# Substitutions in a minibinder against methylmalonyl-CoA epimerase

The target is a bacterial methylmalonyl-CoA epimerase: MEAIFRNDQPHRASGEVKLHHVGVAVADLEPAIEMYTSLFGAVLTHRAGNEKDGLEAAFLQMGDAEIELLAPLRDDSAVGKFLAKRGPGMHHVAYAVPDIHRAMADARAAGLELIDAEPRMGMHGTLIAFVHPKSVGGVLTEFVQS

The starting design is an 82-residue minibinder: GLRLDALVKELDLEEDDDGNIVLEFITEDGEEYEIVVEPSDPNYSKIKELYDEDEVILELAKDNSEYLTKFVKKFIDIVNNQ

Co-folded model of the target and the binder:
């Protein structure tokens, strides 16, 4: 029988995609940092503000992945608007991809709605891009260049 | 009705205290526009849906003029009953 379909074709892009982090929107970083570190053993590795995007983030290592806590510096930021409309909670899921341009091209070919025309620089100093939540089952999705 | 023939450089989409959905935008040639959709407008429910879905996303998309332009065109199409 010659009709064996293999998922190991060399041009398939999905072999090295990994969960990178989960973003959680919170009103206040300090109580959230305390909760994740004391209850779940997360390790705070980095804090940074992003004035352009109006947010402060805390990055908490949990094994091979992170929890990224996001708090607004102003109400009209994306995180501020998220909190006003949805309350605190899960904000986005991020996947590490081997080639962000290929991931974006594949997402477009699959009919997903990219929010970014080109990758942008993320707070860890690597390229990122967002996919509209409606095209990914309601979950704001981020690609991270690994 | 209003037609958009230039790229949108900036936009702001908000709901005011009276429930009006207010879209403000600036095109690449510097022209400023405002569209106000009142709750009594026949298209309000469609505009409210669009607002509820995309308000947060538009802030993330603020540097993507093609995305902003597509959004404004969709908004205008609804207001024009198209």
């Amino acid at each position: 029988m010659e009709a064996i379909f293999r998922n190991d074709q060399p041009h398939r892009a999905s072999g090295e995609v990994k969960l990178h982090h989960v973003g959680v929107a919170v009103a206040d970083l300090e109580p959230a940092i305390e909760m994740y570190t004391s209850l779940f053993g997360a390790v705070l590795t980095h804090r940074a503000g992003n004035e352009k995007d109006g947010l402060e983030a805390a990055f908490l290592q949990m094994g091979d992945a992170e929890i990224e806590l996001l708090a607004p510096l102003r109400d009209d930021s994306a995180v501020g608007k998220f909190l006003a409309k949805r309350g605190p909670g899960m904000h986005h899921v991020a996947y590490a991809v081997p080639d962000i341009h290929r991931a974006m091209a594949d997402a477009r070919a699959a009919g997903l709605e990219l929010i970014d025309a080109e990758p942008r620089m993320g707070m860890h100093g690597t390229l990122i891009a967002f996919v509209h939540p409606k095209s990914v089952g309601g979950v704001l999705t981020e690609f991270v260049q690994s | 009705g209003l037609r958009l023939d230039a790229l949108v450089k900036e936009l702001d989409l908000e709901e005011d205290d009276d429930g009006n959905i207010v879209l403000e935008f600036i095109t690449e040639d510097g022209e400023e526009y405002e569209i106000v959709v009142e709750p009594s407008d026949p298209n309000y429910s469609k505009i409210k849906e669009l607002y509820d879905e995309d308000e947060v996303i538009l802030e993330l998309a603020k540097d993507n003029s093609e995305y902003l332009t597509k959004f404004v065109k969709k908004f205008i199409d609804i207001v024009n009953n198209q």

The site on the target combines nonpolar side chains, including Ala78, Phe82, Ile115, Pro133 and Leu140, with many basic ones, including Lys52, Lys81, Lys85, Arg86, Arg120 and Lys134. Target Asp53, Glu113 and His132 offer further polar contacts. The binder meets this surface with its first helix, the following loop and part of its second helix.

All structures and outcomes here are computed predictions, and none has been tested by experiment. Each design is compared with its parent, the best design up to that point.

1. E59Q+D63E leaves predicted affinity about the same. In the first helix, binder Glu59 rests against target Ser77 and Ala78, and glutamine keeps only the Ala78 contact. In the binder's loop, Glu63 forms the same salt bridge to target Lys52 as Asp63 does. The charge at 59 and the length of the acid at 63 therefore seem to allow some latitude. The starting design remains the parent.

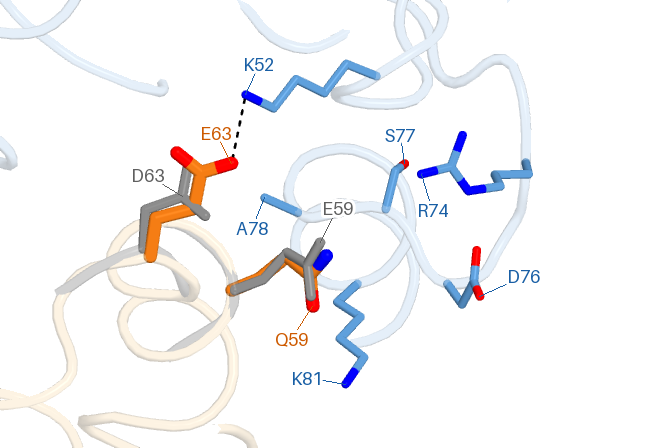
E59Q+D63E beside target Lys52, Ser77 and Ala78, with old side chains in gray, new ones in orange and target residues in blue. These views use one predicted model apiece and draw its polar contacts as dashes; the text counts only contacts that most of the models share.

2. With I57E+L60F, computed binding goes down sharply. In the parent, Ile57 lies against target Ile115, His132 and Pro133, while binder Leu60 contacts target Ala78 and Leu140 and makes a backbone hydrogen bond to target Arg120. The variant cannot be placed reliably on the target. A charge in largely nonpolar surroundings and a ring too large for the leucine's space are both plausible causes, and the pair is discarded.

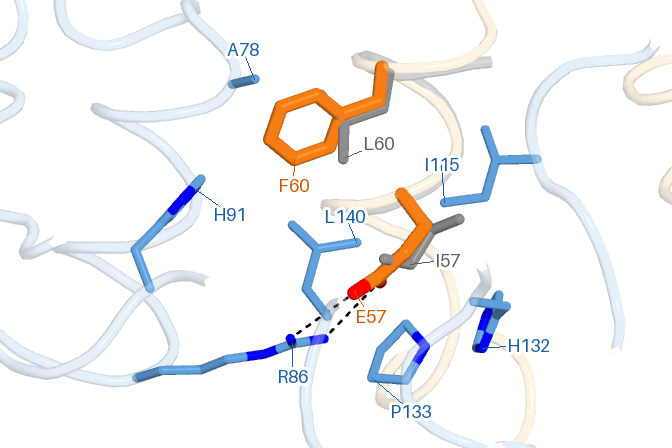
I57E+L60F among target Ala78, Ile115, His132, Pro133 and Leu140.

3. D12F+E55Q makes no appreciable difference to computed binding. Binder Asp12 only grazes target Lys81, and Phe12 finds no lasting contact. Binder Gln55 gives up the salt bridge to target Lys85 and leans on target Lys81, which also gains a salt bridge from binder Glu14. These gains may offset the loss. Neither substitution is kept.

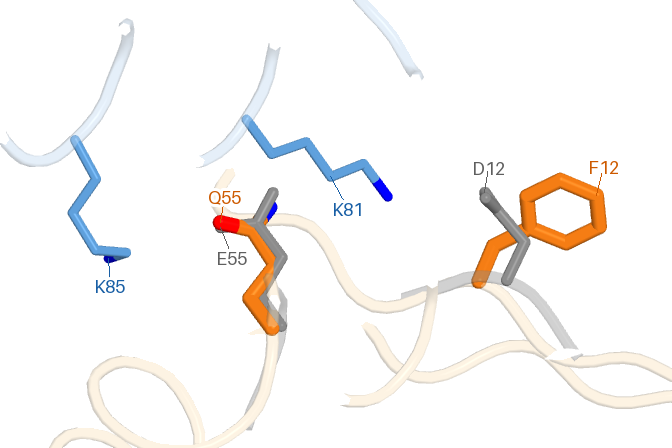
D12F+E55Q with target Lys81 and Lys85.

4. I57F+K62Y is predicted to destabilize the complex. Besides enlarging binder Ile57, it removes binder Lys62, which hydrogen-bonds to the backbone of target Lys52 and pairs with target Asp53, although it also lies near the positive target Arg74. No dependable binding geometry emerges. Crowding at 57 or loss of the salt bridge at 62 could be responsible, and the parent stands.

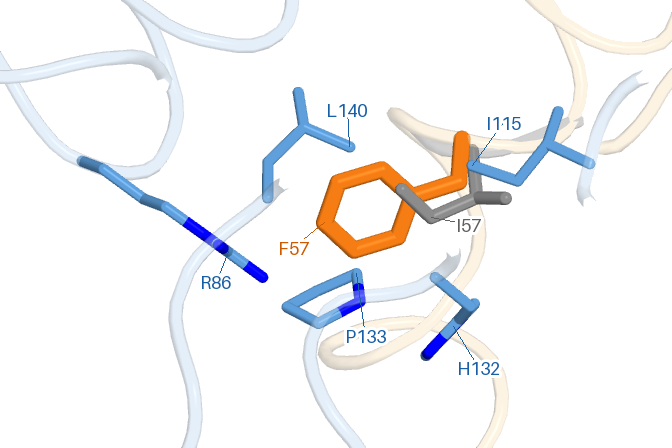
I57F near target Ile115, His132, Pro133 and Leu140.

5. For Y51R+I57V, predicted affinity decreases. Binder Tyr51 has only a glancing contact with target Lys85, and Arg51 has no steady partner. Binder Val57 still reaches target Ile115, His132 and Pro133. Elsewhere, binder Val56 loses contact with target Lys81 and binder Tyr67 loses its hydrogen bond to target Glu113, which gains a salt bridge from binder Lys70. Valine may fill its space less completely, or the added positive charge may suit this basic site poorly. Both substitutions are dropped.

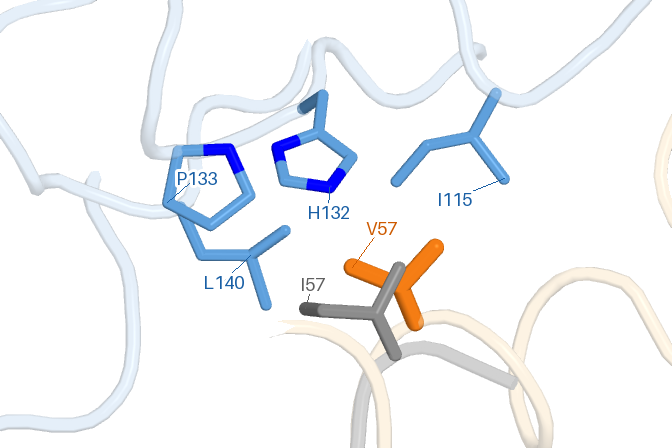
I57V with target Ile115, His132, Pro133 and Leu140.

6. E53R+E59S lowers predicted affinity and is not retained. Binder Glu53 forms a salt bridge with target Lys134, whereas Arg53 lies against target His132 and Lys134 and brings like charges together. Binder Ser59 keeps target Ala78 but loses target Ser77. A new salt bridge from binder Asp12 to target Lys81, and separation of binder Lys62 from target Arg74, do not compensate. Since design 1 loses the same Ser77 contact without evident cost, the charge reversal is the likelier cause.

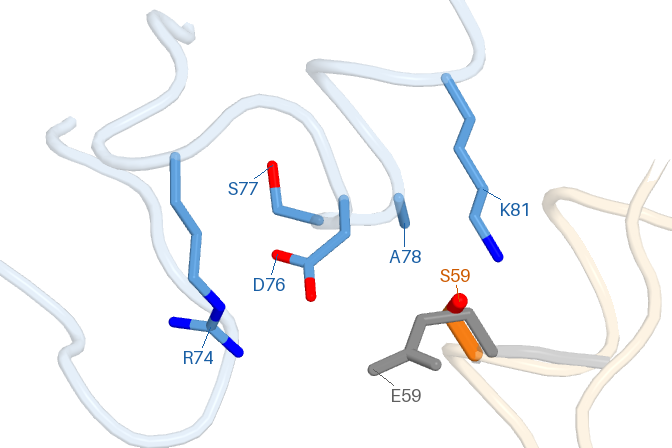
E59S beside target Ser77, Ala78 and Lys81.

7. Y51W+E59V is predicted to destabilize the complex severely. The parent's Tyr51 just brushes target Lys85, and its Glu59 meets target Ser77 and Ala78, but the variant has no well-defined placement. These modest contacts do not explain so large a loss. Valine's low helix propensity or tryptophan's bulk might disturb the binder's first helix. The parent is unchanged.

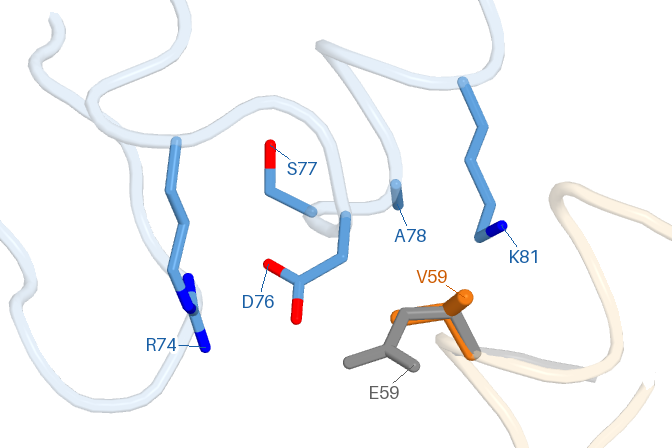
E59V beside target Asp76, Ser77 and Ala78.

8. With D52R+A61L, predicted affinity decreases steeply. Binder Asp52 pairs with target Lys85 in the parent, and binder Ala61 lightly touches target Ile115. The variant's position is too uncertain to assign contacts. Arginine would presumably turn attraction into repulsion, while leucine may need more room than alanine leaves. Neither is carried forward.

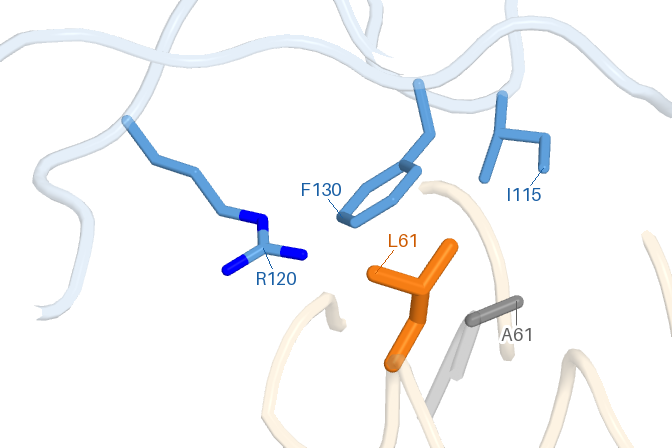
A61L near target Ile115, Arg120 and Phe130.

9. D52Q+D63Y sends computed binding down and is set aside. Binder Gln52 retains only a faint contact with target Lys85, and binder Tyr63 rests on target Lys52, so neither keeps its salt bridge. Binder Glu59 also loses target Ser77, while binder Lys70 gains a salt bridge to target Glu113. The result suggests that acids facing these target lysines are useful, though it does not separate their contributions.

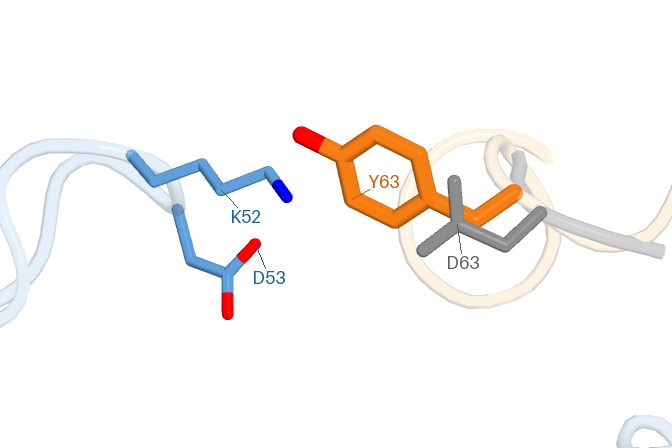
D63Y with target Lys52 and Asp53.

10. D52Q+N64L causes a large decrease in predicted affinity, and the parent stays. Binder Asn64 hydrogen-bonds to the backbone of target Ile115, which a leucine side chain cannot do, and the variant finds no reliable binding mode. Design 9 shares D52Q and suffers less. This points to Asn64 as important, at least when the salt bridge from binder Asp52 is also missing.

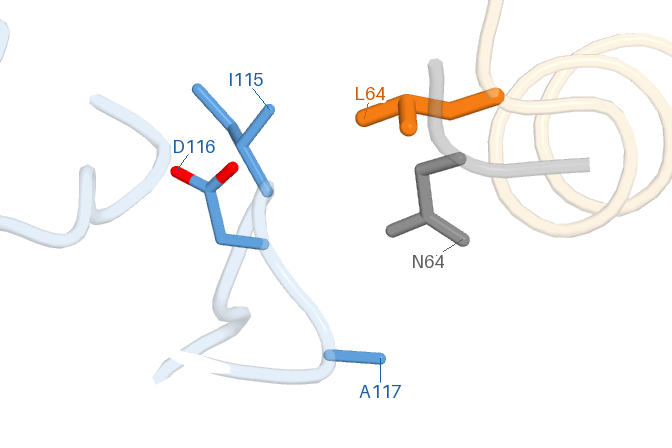
N64L beside target Ile115, Asp116 and Ala117.

11. After A61M+K62N, computed binding falls far below the parent's. No trustworthy arrangement of the complex results, and the pair is rejected. As in design 8, a larger side chain replaces binder Ala61 beside target Ile115. As in design 4, the binder loses the Lys62 charge that pairs with target Asp53. Crowding and a lost salt bridge both fit the pattern, but neither is tested alone.

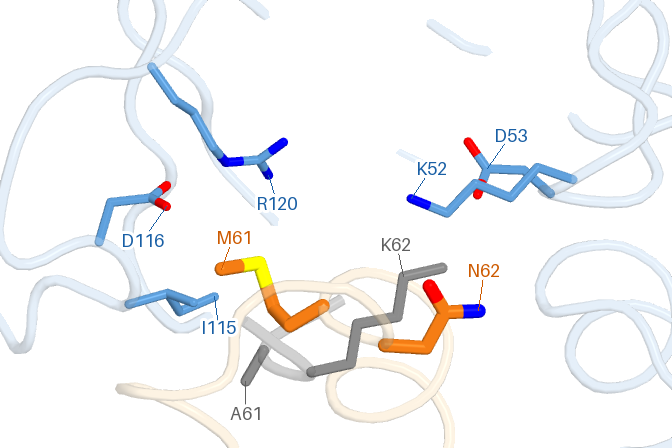
A61M+K62N with target Lys52, Asp53, Ile115 and Arg120.

12. E14Y+E55D leaves the predicted stability of the complex essentially unchanged. Neither glutamate nor tyrosine at binder position 14 has a steady target contact. Binder Asp55 preserves the salt bridge to target Lys85 and also settles against that residue, so a shorter acid appears acceptable. Binder Tyr51 gains a backbone hydrogen bond to the same lysine, and binder Val56 reaches target Ala78. The extra contacts bring no clear advantage, and the parent is retained.

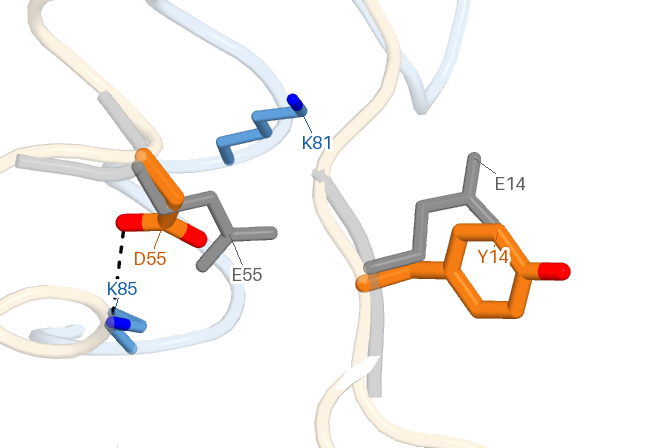
E14Y+E55D with target Lys81 and Lys85.

13. D12I+E53G is predicted to destabilize the complex and is not kept. Binder Ile12 loses a marginal contact with target Lys81. Binder Gly53 gives up both packing and a salt bridge with target Lys134 and merely skims target His132, although binder Val56 gains target Ala78. Because design 3 tolerates a nonpolar residue at 12, the missing acid at 53 is the stronger suspect, in agreement with design 6. Glycine may also loosen the helix.

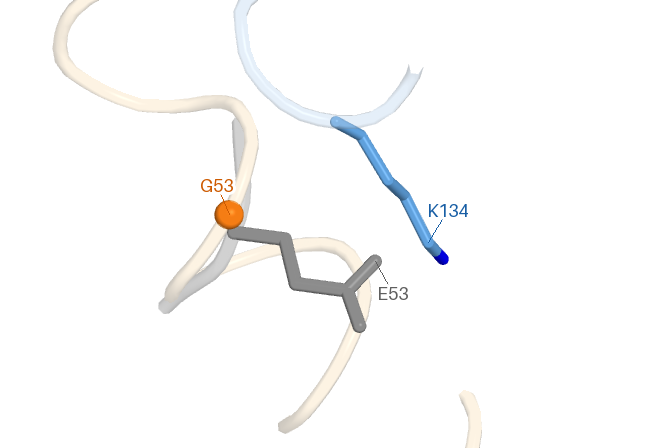
E53G beside target Lys134.

14. With D63W+Y67K, computed binding drops heavily. In the parent, Asp63 pairs with target Lys52, and binder Tyr67 hydrogen-bonds to target Glu113 while lying against target Ile115. The variant cannot be positioned with confidence and is discarded. Lysine could in principle pair with that glutamate, but it would be a poor substitute for the ring's packing surface. Tryptophan also removes the acid at 63, so either change may contribute.

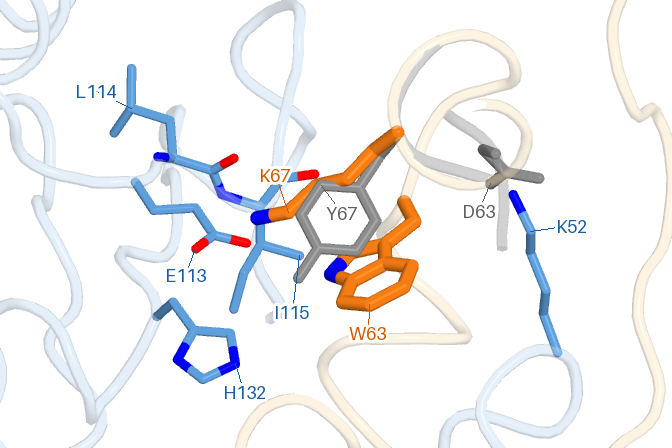
D63W+Y67K laid onto the parent's pose, with target Lys52, Glu113 and Ile115.

15. With V56Y+K74R, predicted affinity increases greatly. Binder Val56 contacts target Lys81 and Phe82, and tyrosine keeps both while extending to target Arg86. An aromatic ring is well suited to lying against phenylalanine and long basic side chains. In the binder's second helix, Lys74 has no steady partner, whereas Arg74 forms a salt bridge with target Glu113. Binder Asp54 also gains packing against target His132, although binder Lys48 approaches the like-charged target Lys85. Broader packing and the new charge pair could each explain the gain. This design becomes the parent.

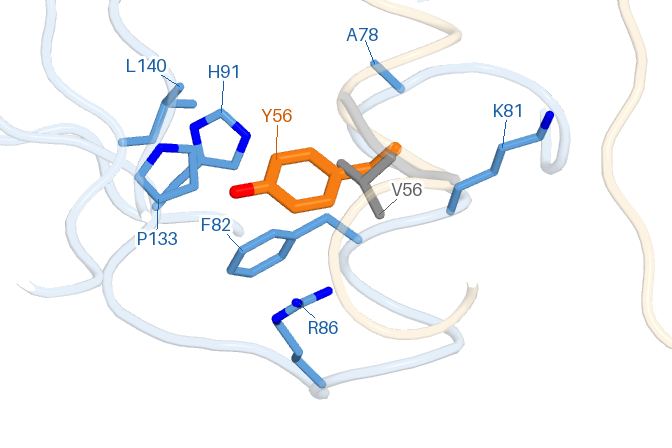
V56Y among target Ala78, Lys81, Phe82 and Arg86.

16. L11V+E55D is predicted to stabilize the complex further. Binder position 11 has no steady target contact before or after. Binder Asp55, like Glu55 in this parent, rests on target Lys81 and pairs with target Lys85, so the direct contacts do not explain the gain. Elsewhere, binder Glu53 gains a backbone hydrogen bond to target Arg86, and binder Asn64 meets target Ala117. Binder Lys48 is no longer close to target Lys85, while binder Asp54 loses its packing against target His132. Since E55D brings no clear gain in design 12, the benefit may depend on L11V or on the new parent. Both substitutions are kept.

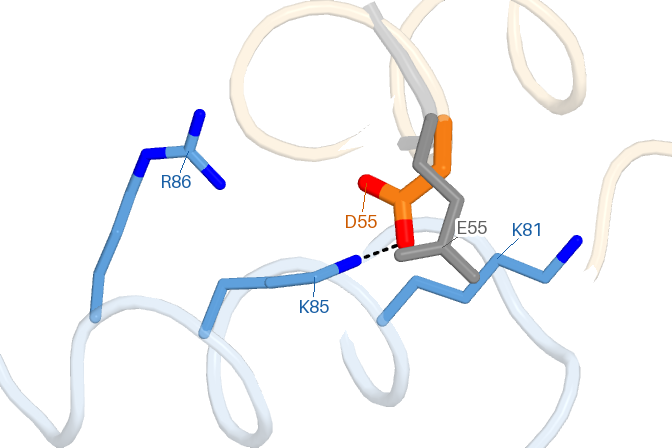
E55D beside target Lys81, Lys85 and Arg86.

The best design overall is design 16, which carries L11V+E55D+V56Y+K74R and has a much higher predicted affinity than the starting design: GLRLDALVKEVDLEEDDDGNIVLEFITEDGEEYEIVVEPSDPNYSKIKELYDEDDYILELAKDNSEYLTKFVKRFIDIVNNQ

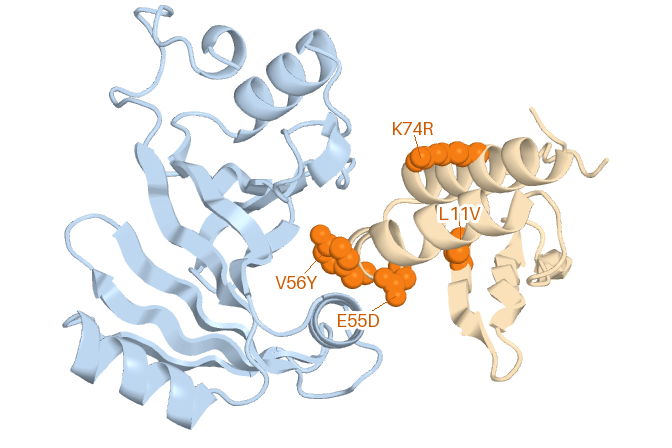
The final complex, with the target in pale blue, the binder in pale orange and side chains that differ from the start as orange spheres.

The final interface is modelled with confidence, and the predictions favor a binder with a nonpolar center on its first helix. Binder Tyr56 spans target Ala78, Lys81, Phe82 and Arg86. Binder Ile57 covers target Ile115, His132 and Pro133, and binder Leu60 meets target Ala78 and Leu140. Binder Arg74 arrives together with Tyr56, but its salt bridge is not among the final contacts, so its role is less certain.

Around this center, the predictions favor acids at binder positions 52, 53 and 63, facing target Lys85, Lys134 and Lys52, respectively. They also favor keeping binder Lys62 opposite target Asp53, binder Asn64 at the backbone of target Ile115, and binder Tyr67 against target Glu113 and Ile115. Binder position 55 is more permissive, accepting aspartate, glutamate or glutamine.

The binder changes to avoid are positive or neutral replacements at 52 and 53, departures from Ile57 and Leu60, bulky residues at 61, and loss of the polar contacts at 62, 64 and 67. Aromatic residues at 63, valine at 59 and replacements of Tyr51 also appear only in designs with lower predicted affinity. Because every substitution is made as part of a pair, these preferences for single positions remain inferences.